Student: The target is a YlbF family regulator from Oceanidesulfovibrio: MPRSNALKTLLEDAARSVRDHETAARVALERGEKSAYLSALVAKCELLEDLPDQIDALPEEDALPGLGRAREAALSMSRRASQALSLESPFFMANLLYPEHYEEGQQNELEVLIDELFS

The starting binder is a nanobody, numbered sequentially: EVQLLESGGGLVQPGGSLRLSCAASGRTSGIKIMGWFRQAPGKGREFVATIILLVGSAYYGDSVKGRFTISRDNSKNTAYLQMNSLRAEDTAVYYCAAGGFRPGRGNSTKGYDYWGQGTQVTVSS

In silico complex, binder last:
């Protein structure tokens, strides 16, 4: 049901967009394209910075399951994205959503949240 | 194949400075990140610093933040670690590492494909 899963759709779209920006950043890095690399990382961070507002803009038809948890997580991600942007740090931008022990192929923090809420 | 050669280690008094160098040779086009780790006797390798070569973006371990500076010279395929205000607890073998950059692995040994032989740094009063 689209309305009962509006939060899920929003978060899944955000997670896919994060991965698309990260792929663009990786391709730019491989090609030595400094401006494209930085732009892709900024786009990732701005998406996450805006996520709490996107959650708040969801239709309020009924209480959405997990909305409170999702909003708290999104606020945490947004604050860290804002910090990375303020520091102008490509390292922090690239590592946003990834813990120190992250291994390639594992879910990132946003993808883990989606599974926590909707699996 | 990539080979990493560290230099610049030695004996220094507390409060002193040293500058380590790590020169990369071979098929270096795939190297996107270089970093330094250290290993004190009886301990595992500890993250010291890392740098994204394309943009010069650096990140430091908490124990060295503010005292150590990582830099690079891409024309020489070389990374440098300037170590200031050295303390006895900085005594270790310092290893250069290099690889392709991946999220979440810049401060983990698993994020690096190539390693140097190590250079000894001893801080002794």
């Amino acid at each position: 049901m689209p309305r009962s899963n509006a939060l899920k759709t929003l978060l899944e779209d955000a997670a896919r967009s994060v991965r698309d920006h990260e792929t663009a950043a990786r391709v730019a890095l491989e090609r030595g394209e400094k401006s494209a690399y930085l732009s892709a990382l900024v786009a990732k961070c701005e998406l996450l910075e805006d996520l709490p507002d996107q959650i708040d803009a969801l239709p309020e038809e009924d209480a959405l399951p997990g909305l409170g948890r999702a909003r708290e997580a999104a606020l945490s991600m947004s604050r860290r994205a804002s910090q990375a942007l303020s520091l102008e740090s490509p390292f922090f931008m690239a590592n946003l959503l990834y813990p120190e022990h992250y291994e390639e192929g594992q879910q990132n923090e946003l993808e883990v949240l989606i599974d926590e809420l909707f699996s | 194949e990539v080979q990493l050669l560290e230099s610049g280690g030695g004996l220094v008094q507390p409060g002193g400075s040293l500058r380590l160098s790590c020169a990369a040779s071979g098929r270096t086009s795939g190297i996107k990140i270089m970093g330094w780790f250290r290993q004190a006797p009886g301990k595992g390798r500890e993250f010291v610093a890392t740098i994204i070569l394309l943009v010069g973006s650096a990140y430091y371990g908490d124990s060295v933040k503010g005292r150590f500076t990582i830099s690079r010279d891409n024309s020489k395929n070389t990374a440098y670690l300037q170590m200031n205000s050295l303390r006895a607890e900085d005594t270790a073998v310092y290893y250069c590492a290099a690889g392709g950059f991946r999220p979440g692995r810049g401060n983990s040994t698993k994020g690096y494909d190539y390693w140097g032989q190590g250079t000894q740094v001893t801080v002794s009063s």

Tutor: Every structure and outcome here comes from computational prediction, not from an experiment.

Student: How would you categorise p.Leu54Phe/p.Phe101Tyr/p.Pro103Ala?

Tutor: Strongly affinity-reducing, by prediction. In the parent, Leu54 touches target Leu29, Gly32, Lys34 and Tyr37; Phe101 meets target Leu29, Phe91 and Ala94; and Pro103 rests on target Tyr98. The variant has no reliable pose, so the cause is unclear.

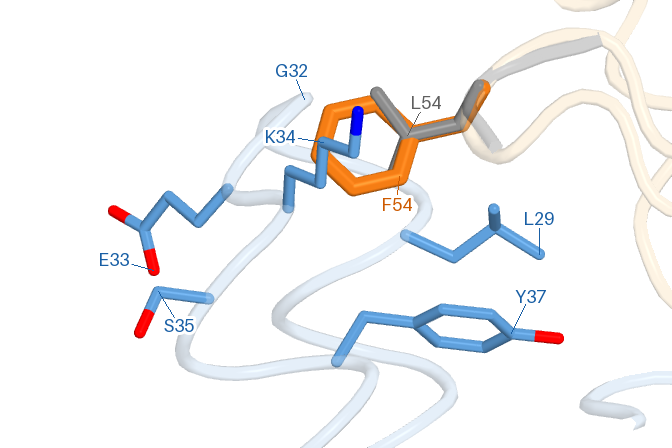
p.Leu54Phe overlaid on the parent's pose near Leu29, Lys34 and Tyr37, with the old side chain gray, the new orange and target residues blue. Throughout, dashed lines are the polar contacts of just the one model drawn; the description keeps to bonds found in a majority of the models.

Student: Should I expect p.Ser57Arg to boost binding?

Tutor: No, expect a steep decline. Ser57 in CDR2 sits against target Pro90 and hydrogen-bonds to the Phe91 backbone. Arginine leaves no dependable pose, probably because it is too long for that close approach.

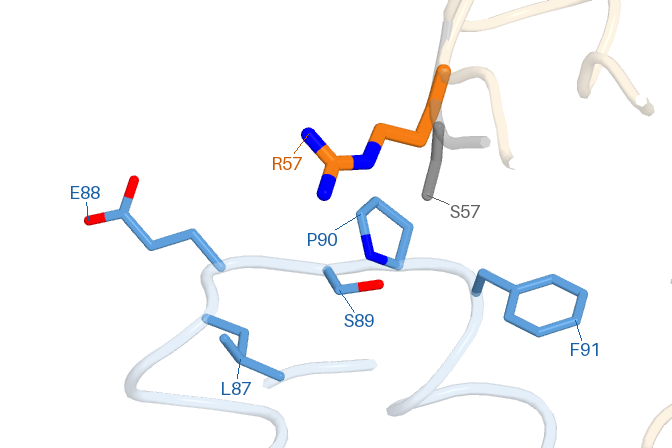
p.Ser57Arg beside target Ser89, Pro90 and Phe91.

Student: Summarise the binding consequence of p.Tyr59Leu/p.Phe101Asn/p.Lys110Arg.

Tutor: Reduced predicted binding. Leu59 still touches target Phe91 and Phe92, and Arg110 keeps the salt bridge to target Glu103. Asn101 holds target Leu29 but trades Phe91 and Ala94 for Arg26, perhaps suiting this nonpolar patch poorly. The binder's Ser57 also loses its hydrogen bond.

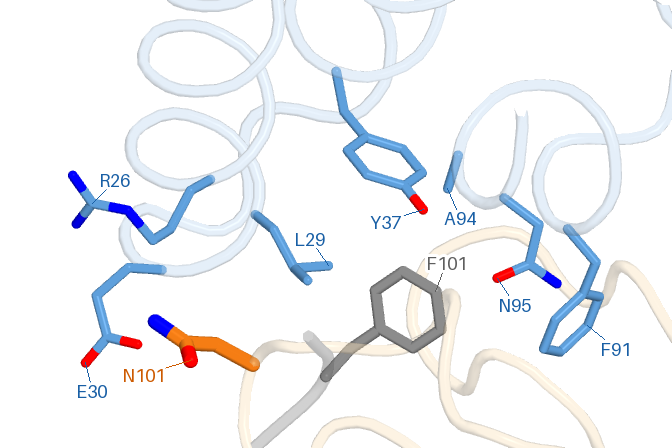
p.Phe101Asn among target Arg26, Leu29, Phe91 and Ala94.

Student: Does the binder bind better with p.Gly56Ser/p.Arg105Ser/p.Asn107Leu?

Tutor: Yes, better in the model, and this becomes the parent. Position 56 makes no steady contact either way, while Ser105 gives up target Glu103 and only grazes the surface. Leu107 in CDR3 loses a hydrogen bond to target Glu100 but lies against both Glu100 and Phe91. That nonpolar contact may help, though three residues change together.

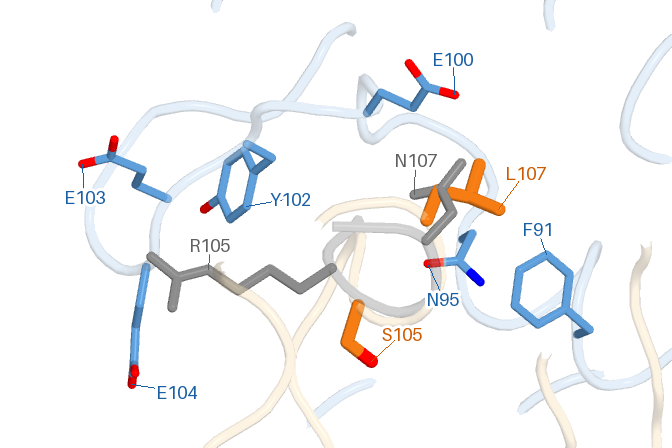
p.Arg105Ser/p.Asn107Leu near target Phe91, Asn95, Glu100 and Glu103.

Student: Which category fits p.Ser57Leu/p.Pro103Glu/p.Lys110Gly?

Tutor: Predicted to be sharply affinity-reducing, with no trustworthy pose. Leucine lacks Ser57's hydroxyl, glutamate puts charge where Pro103 meets target Tyr98, and glycine cannot form Lys110's salt bridge. Any could contribute.

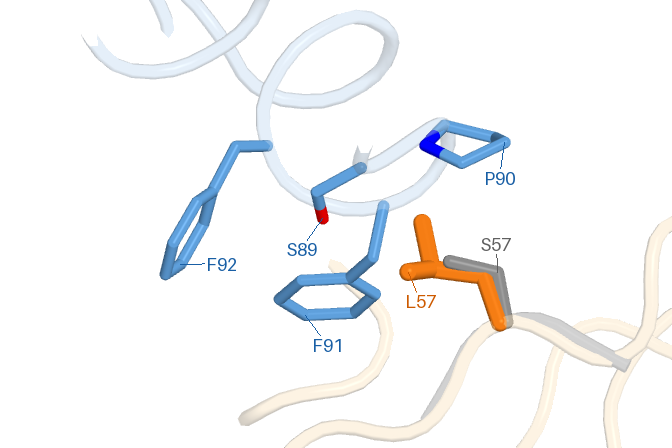
p.Ser57Leu overlaid on the parent's pose near target Pro90 and Phe91.

Student: Is a boost likely from p.Ile52His/p.Tyr59Leu/p.Phe101Ile?

Tutor: No, expect a decline. His52 adds a hydrogen bond to target Tyr37, but Leu59 loses target Phe92 and Ile101 loses target Ala94. The binder's Ser57 hydrogen bond and Leu107 contacts also disappear, plausibly outweighing the gain.

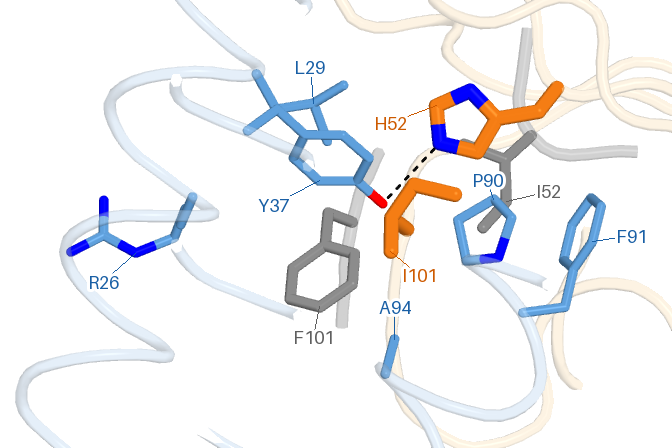
p.Ile52His/p.Phe101Ile near target Leu29, Tyr37, Phe91 and Ala94.

Student: What is the consequence of p.Val55Ala/p.Phe101Val/p.Gly104Met?

Tutor: Greatly reduced predicted binding, without a credible pose. The parent's Val55 nestles among target Lys34, Tyr37, Leu38 and Pro90, and Gly104's backbone hydrogen-bonds to target Asn95. Shrinking two nonpolar side chains might leave gaps, while methionine might crowd the loop.

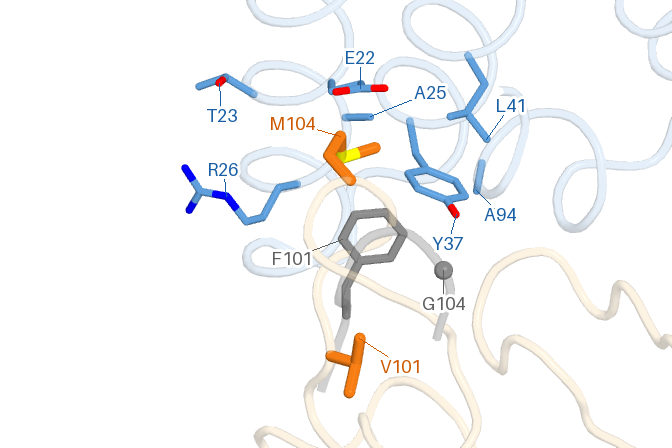
p.Phe101Val/p.Gly104Met overlaid on the parent's pose near target Arg26, Tyr37 and Ala94.

Student: Is binding better with p.Tyr59Ile/p.Leu107Phe/p.Lys110Val?

Tutor: No, it is modelled as worse. Ile59 and Phe107 keep their predecessors' partners, while Val110 loses target Glu103. The contacts alone don't identify the cause.

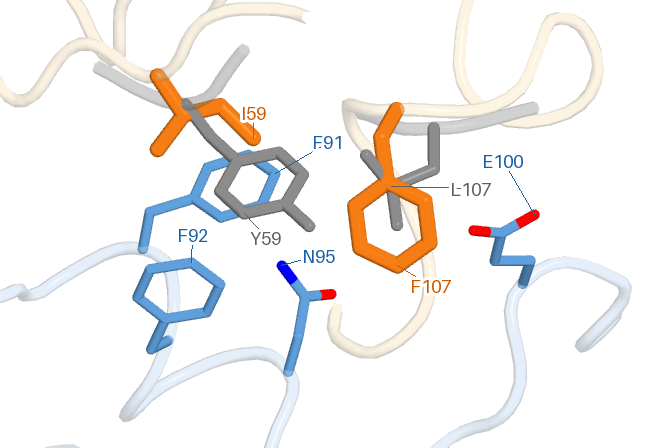
p.Tyr59Ile/p.Leu107Phe beside target Phe91, Phe92 and Glu100.

Student: Categorise p.Lys110Leu.

Tutor: Affinity-neutral, by prediction, so the parent stays. Leucine loses the salt bridge and merely brushes target Glu103. That charge pair seems dispensable, which points to positions 59 or 107 in the previous variant.

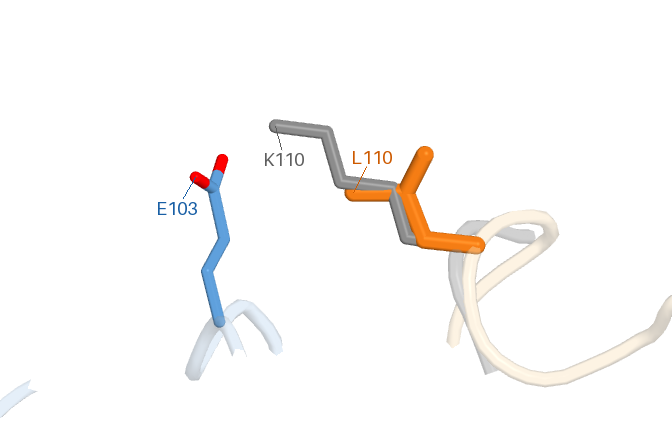
p.Lys110Leu beside target Glu103.

Student: Should I expect a boost from p.Val55Leu/p.Leu107Glu/p.Ser108Ile?

Tutor: No, expect a large decline, with no convincing pose. Leucine may overfill Val55's niche, and Glu107 could repel target Glu100. The parent's Ser108 only skims target Glu100 and His101.

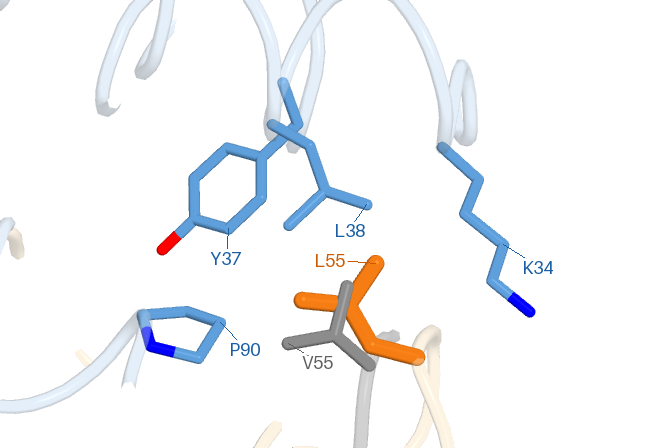
p.Val55Leu among target Lys34, Tyr37, Leu38 and Pro90.

Student: Summarise the effect of p.Val55Ile/p.Phe101Trp/p.Lys110Leu.

Tutor: Reduced predicted binding. Trp101 reaches further, adding target Ala25, Leu41 and a hydrogen bond to Tyr37. However, Ile55 loses target Leu38, Leu54 loses target Tyr37, and Ser57 loses both its partners. Since p.Lys110Leu alone is neutral, the added bulk at 55 or 101 may displace CDR2.

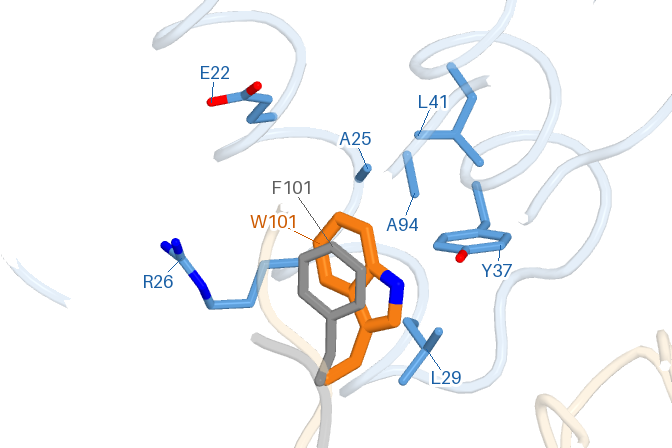
p.Phe101Trp among target Ala25, Leu29, Tyr37 and Leu41.

Student: Does p.Ile52Glu make it bind better?

Tutor: No, worse in the model. Ile52 lies against target Phe91, whereas glutamate leaves that ring and hydrogen-bonds to target Tyr37. As with histidine, the new bond brings no overall gain, suggesting this spot prefers a nonpolar side chain.

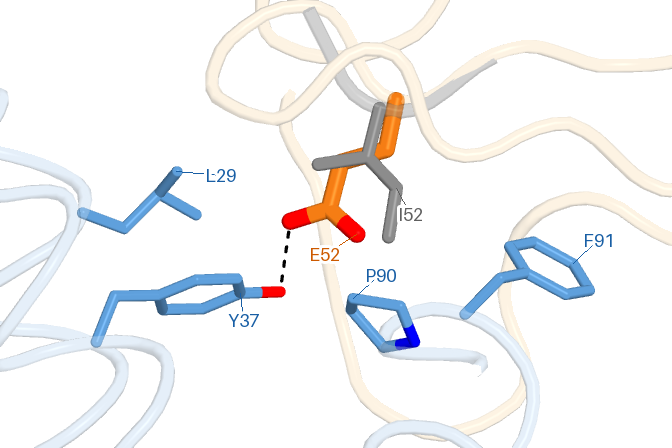
p.Ile52Glu near target Tyr37 and Phe91.

Student: How would you classify p.Val55Ile/p.Ser57Arg/p.Pro103Val?

Tutor: Heavily affinity-reducing, by prediction, with no reliable pose to inspect. Arginine in place of Ser57, next to target Pro90, is already very costly alone, so we learn little about the other mutations.

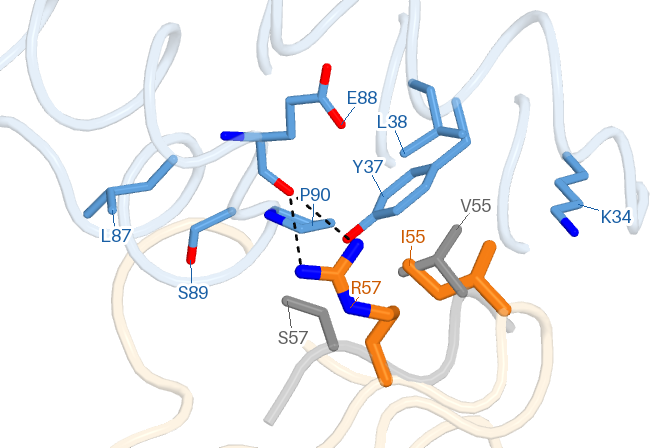
p.Val55Ile/p.Ser57Arg near target Tyr37, Leu38 and Pro90.

Student: Would you expect p.Leu107Asn to boost binding?

Tutor: No, expect a decline. This reversion restores the hydrogen bond to target Glu100 but gives up leucine's contact with target Phe91. It isolates leucine's advantage, suggesting that nonpolar packing is worth more here than that bond.

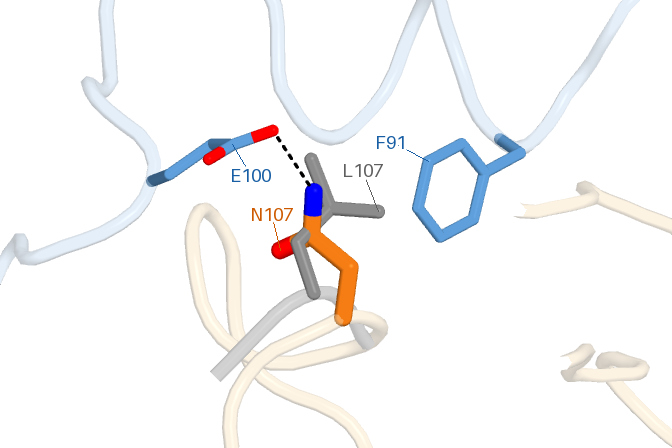
p.Leu107Asn beside target Phe91 and Glu100.

Student: What is the binding consequence of p.Lys32Tyr/p.Pro103Tyr/p.Leu107Ile?

Tutor: Enhanced predicted binding, making this the parent. Tyr32 in CDR1 keeps target Leu29 and adds Glu30, while Ile107 touches only target Glu100. Where proline met just target Tyr98, Tyr103 also reaches Ala94, Tyr102 and Glu22, hydrogen-bonding to the Glu22 backbone. The larger ring plausibly fills unused space, though its effect isn't isolated.

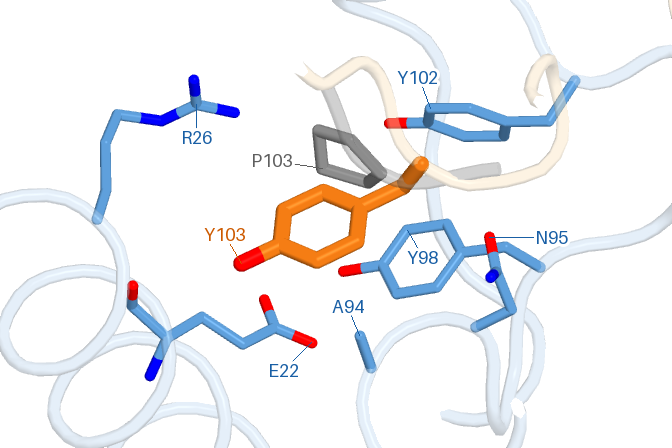
p.Pro103Tyr among target Glu22, Ala94, Tyr98 and Tyr102.

Student: Does it bind better with p.Tyr32Lys?

Tutor: Yes, better in the model, and this reversion is carried forward. Lysine touches the same target Leu29 and Glu30, and Tyr103 loses its hydrogen bond, so contacts don't explain the gain. Positive charge may suit nearby Glu30. The previous improvement apparently comes from positions 103 and 107, separately or together.

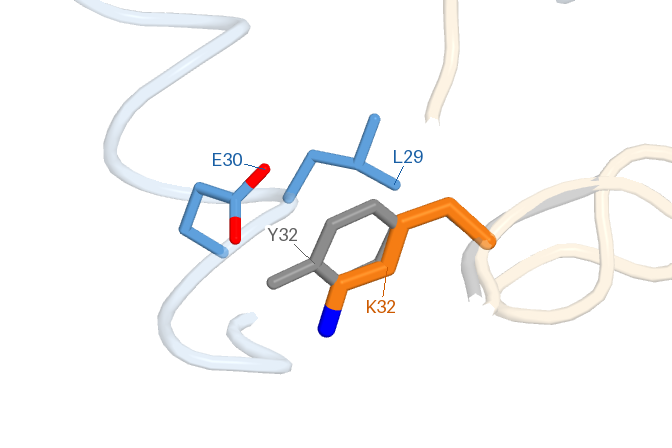
p.Tyr32Lys beside target Leu29 and Glu30.

Student: Categorise p.Phe101Tyr/p.Gly104Asp/p.Ser105Leu.

Tutor: Predicted to be strongly affinity-reducing. Tyr101 swaps target Ala94 for Tyr37 and loses a backbone hydrogen bond to target Arg26. Asp104 touches target Tyr102, and the backbone bond to target Asn95 passes from position 104 to Leu105, which also meets target Phe91. CDR3 seems to shift, perhaps because it needs glycine's flexibility.

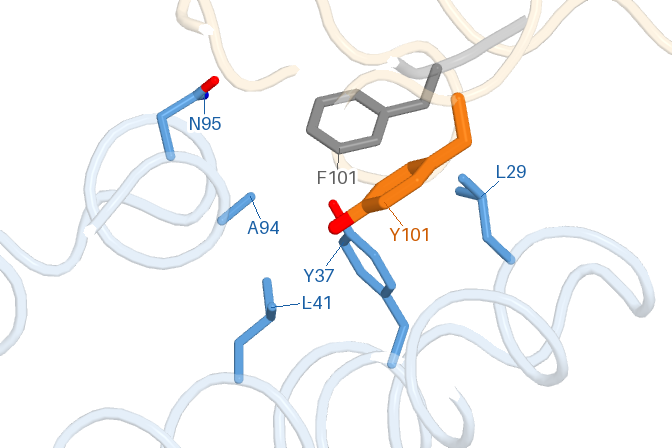
p.Phe101Tyr near target Leu29, Tyr37 and Ala94.

Student: Which design is best overall?

Tutor: The one carrying p.Gly56Ser/p.Pro103Tyr/p.Arg105Ser/p.Asn107Ile relative to the start, with much better predicted binding and a confidently modelled interface: EVQLLESGGGLVQPGGSLRLSCAASGRTSGIKIMGWFRQAPGKGREFVATIILLVSSAYYGDSVKGRFTISRDNSKNTAYLQMNSLRAEDTAVYYCAAGGFRYGSGISTKGYDYWGQGTQVTVSS

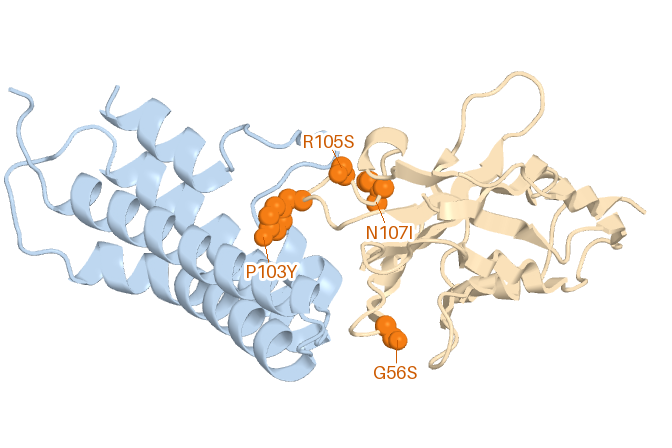
The final complex, with the target pale blue, the binder pale orange and side chains differing from the start as orange spheres.

Student: What does this target want from a binder?

Tutor: The predictions favor a close, largely nonpolar fit. In CDR2, Thr50, Ile52 and Tyr59 gather around target Phe91, Leu54 and Val55 cover target Tyr37, and small, polar Ser57 bonds to the Phe91 backbone. In CDR1, lysine beats tyrosine at 32.

In CDR3, they favor Phe101 against target Leu29 and Ala94, Tyr103 by target Tyr98 and Tyr102, Gly104 at target Asn95, and aliphatic leucine or isoleucine at 107 against target Glu100. The salt bridge from 110 appears optional.

They argue against bulk at 57, charge at 52, and trading nonpolar contact at 52 or 107 for a hydrogen bond. Every variant altering 54, 55, 59, 101 or 104 also fares worse, though always with other mutations present, so the case for keeping each is less certain.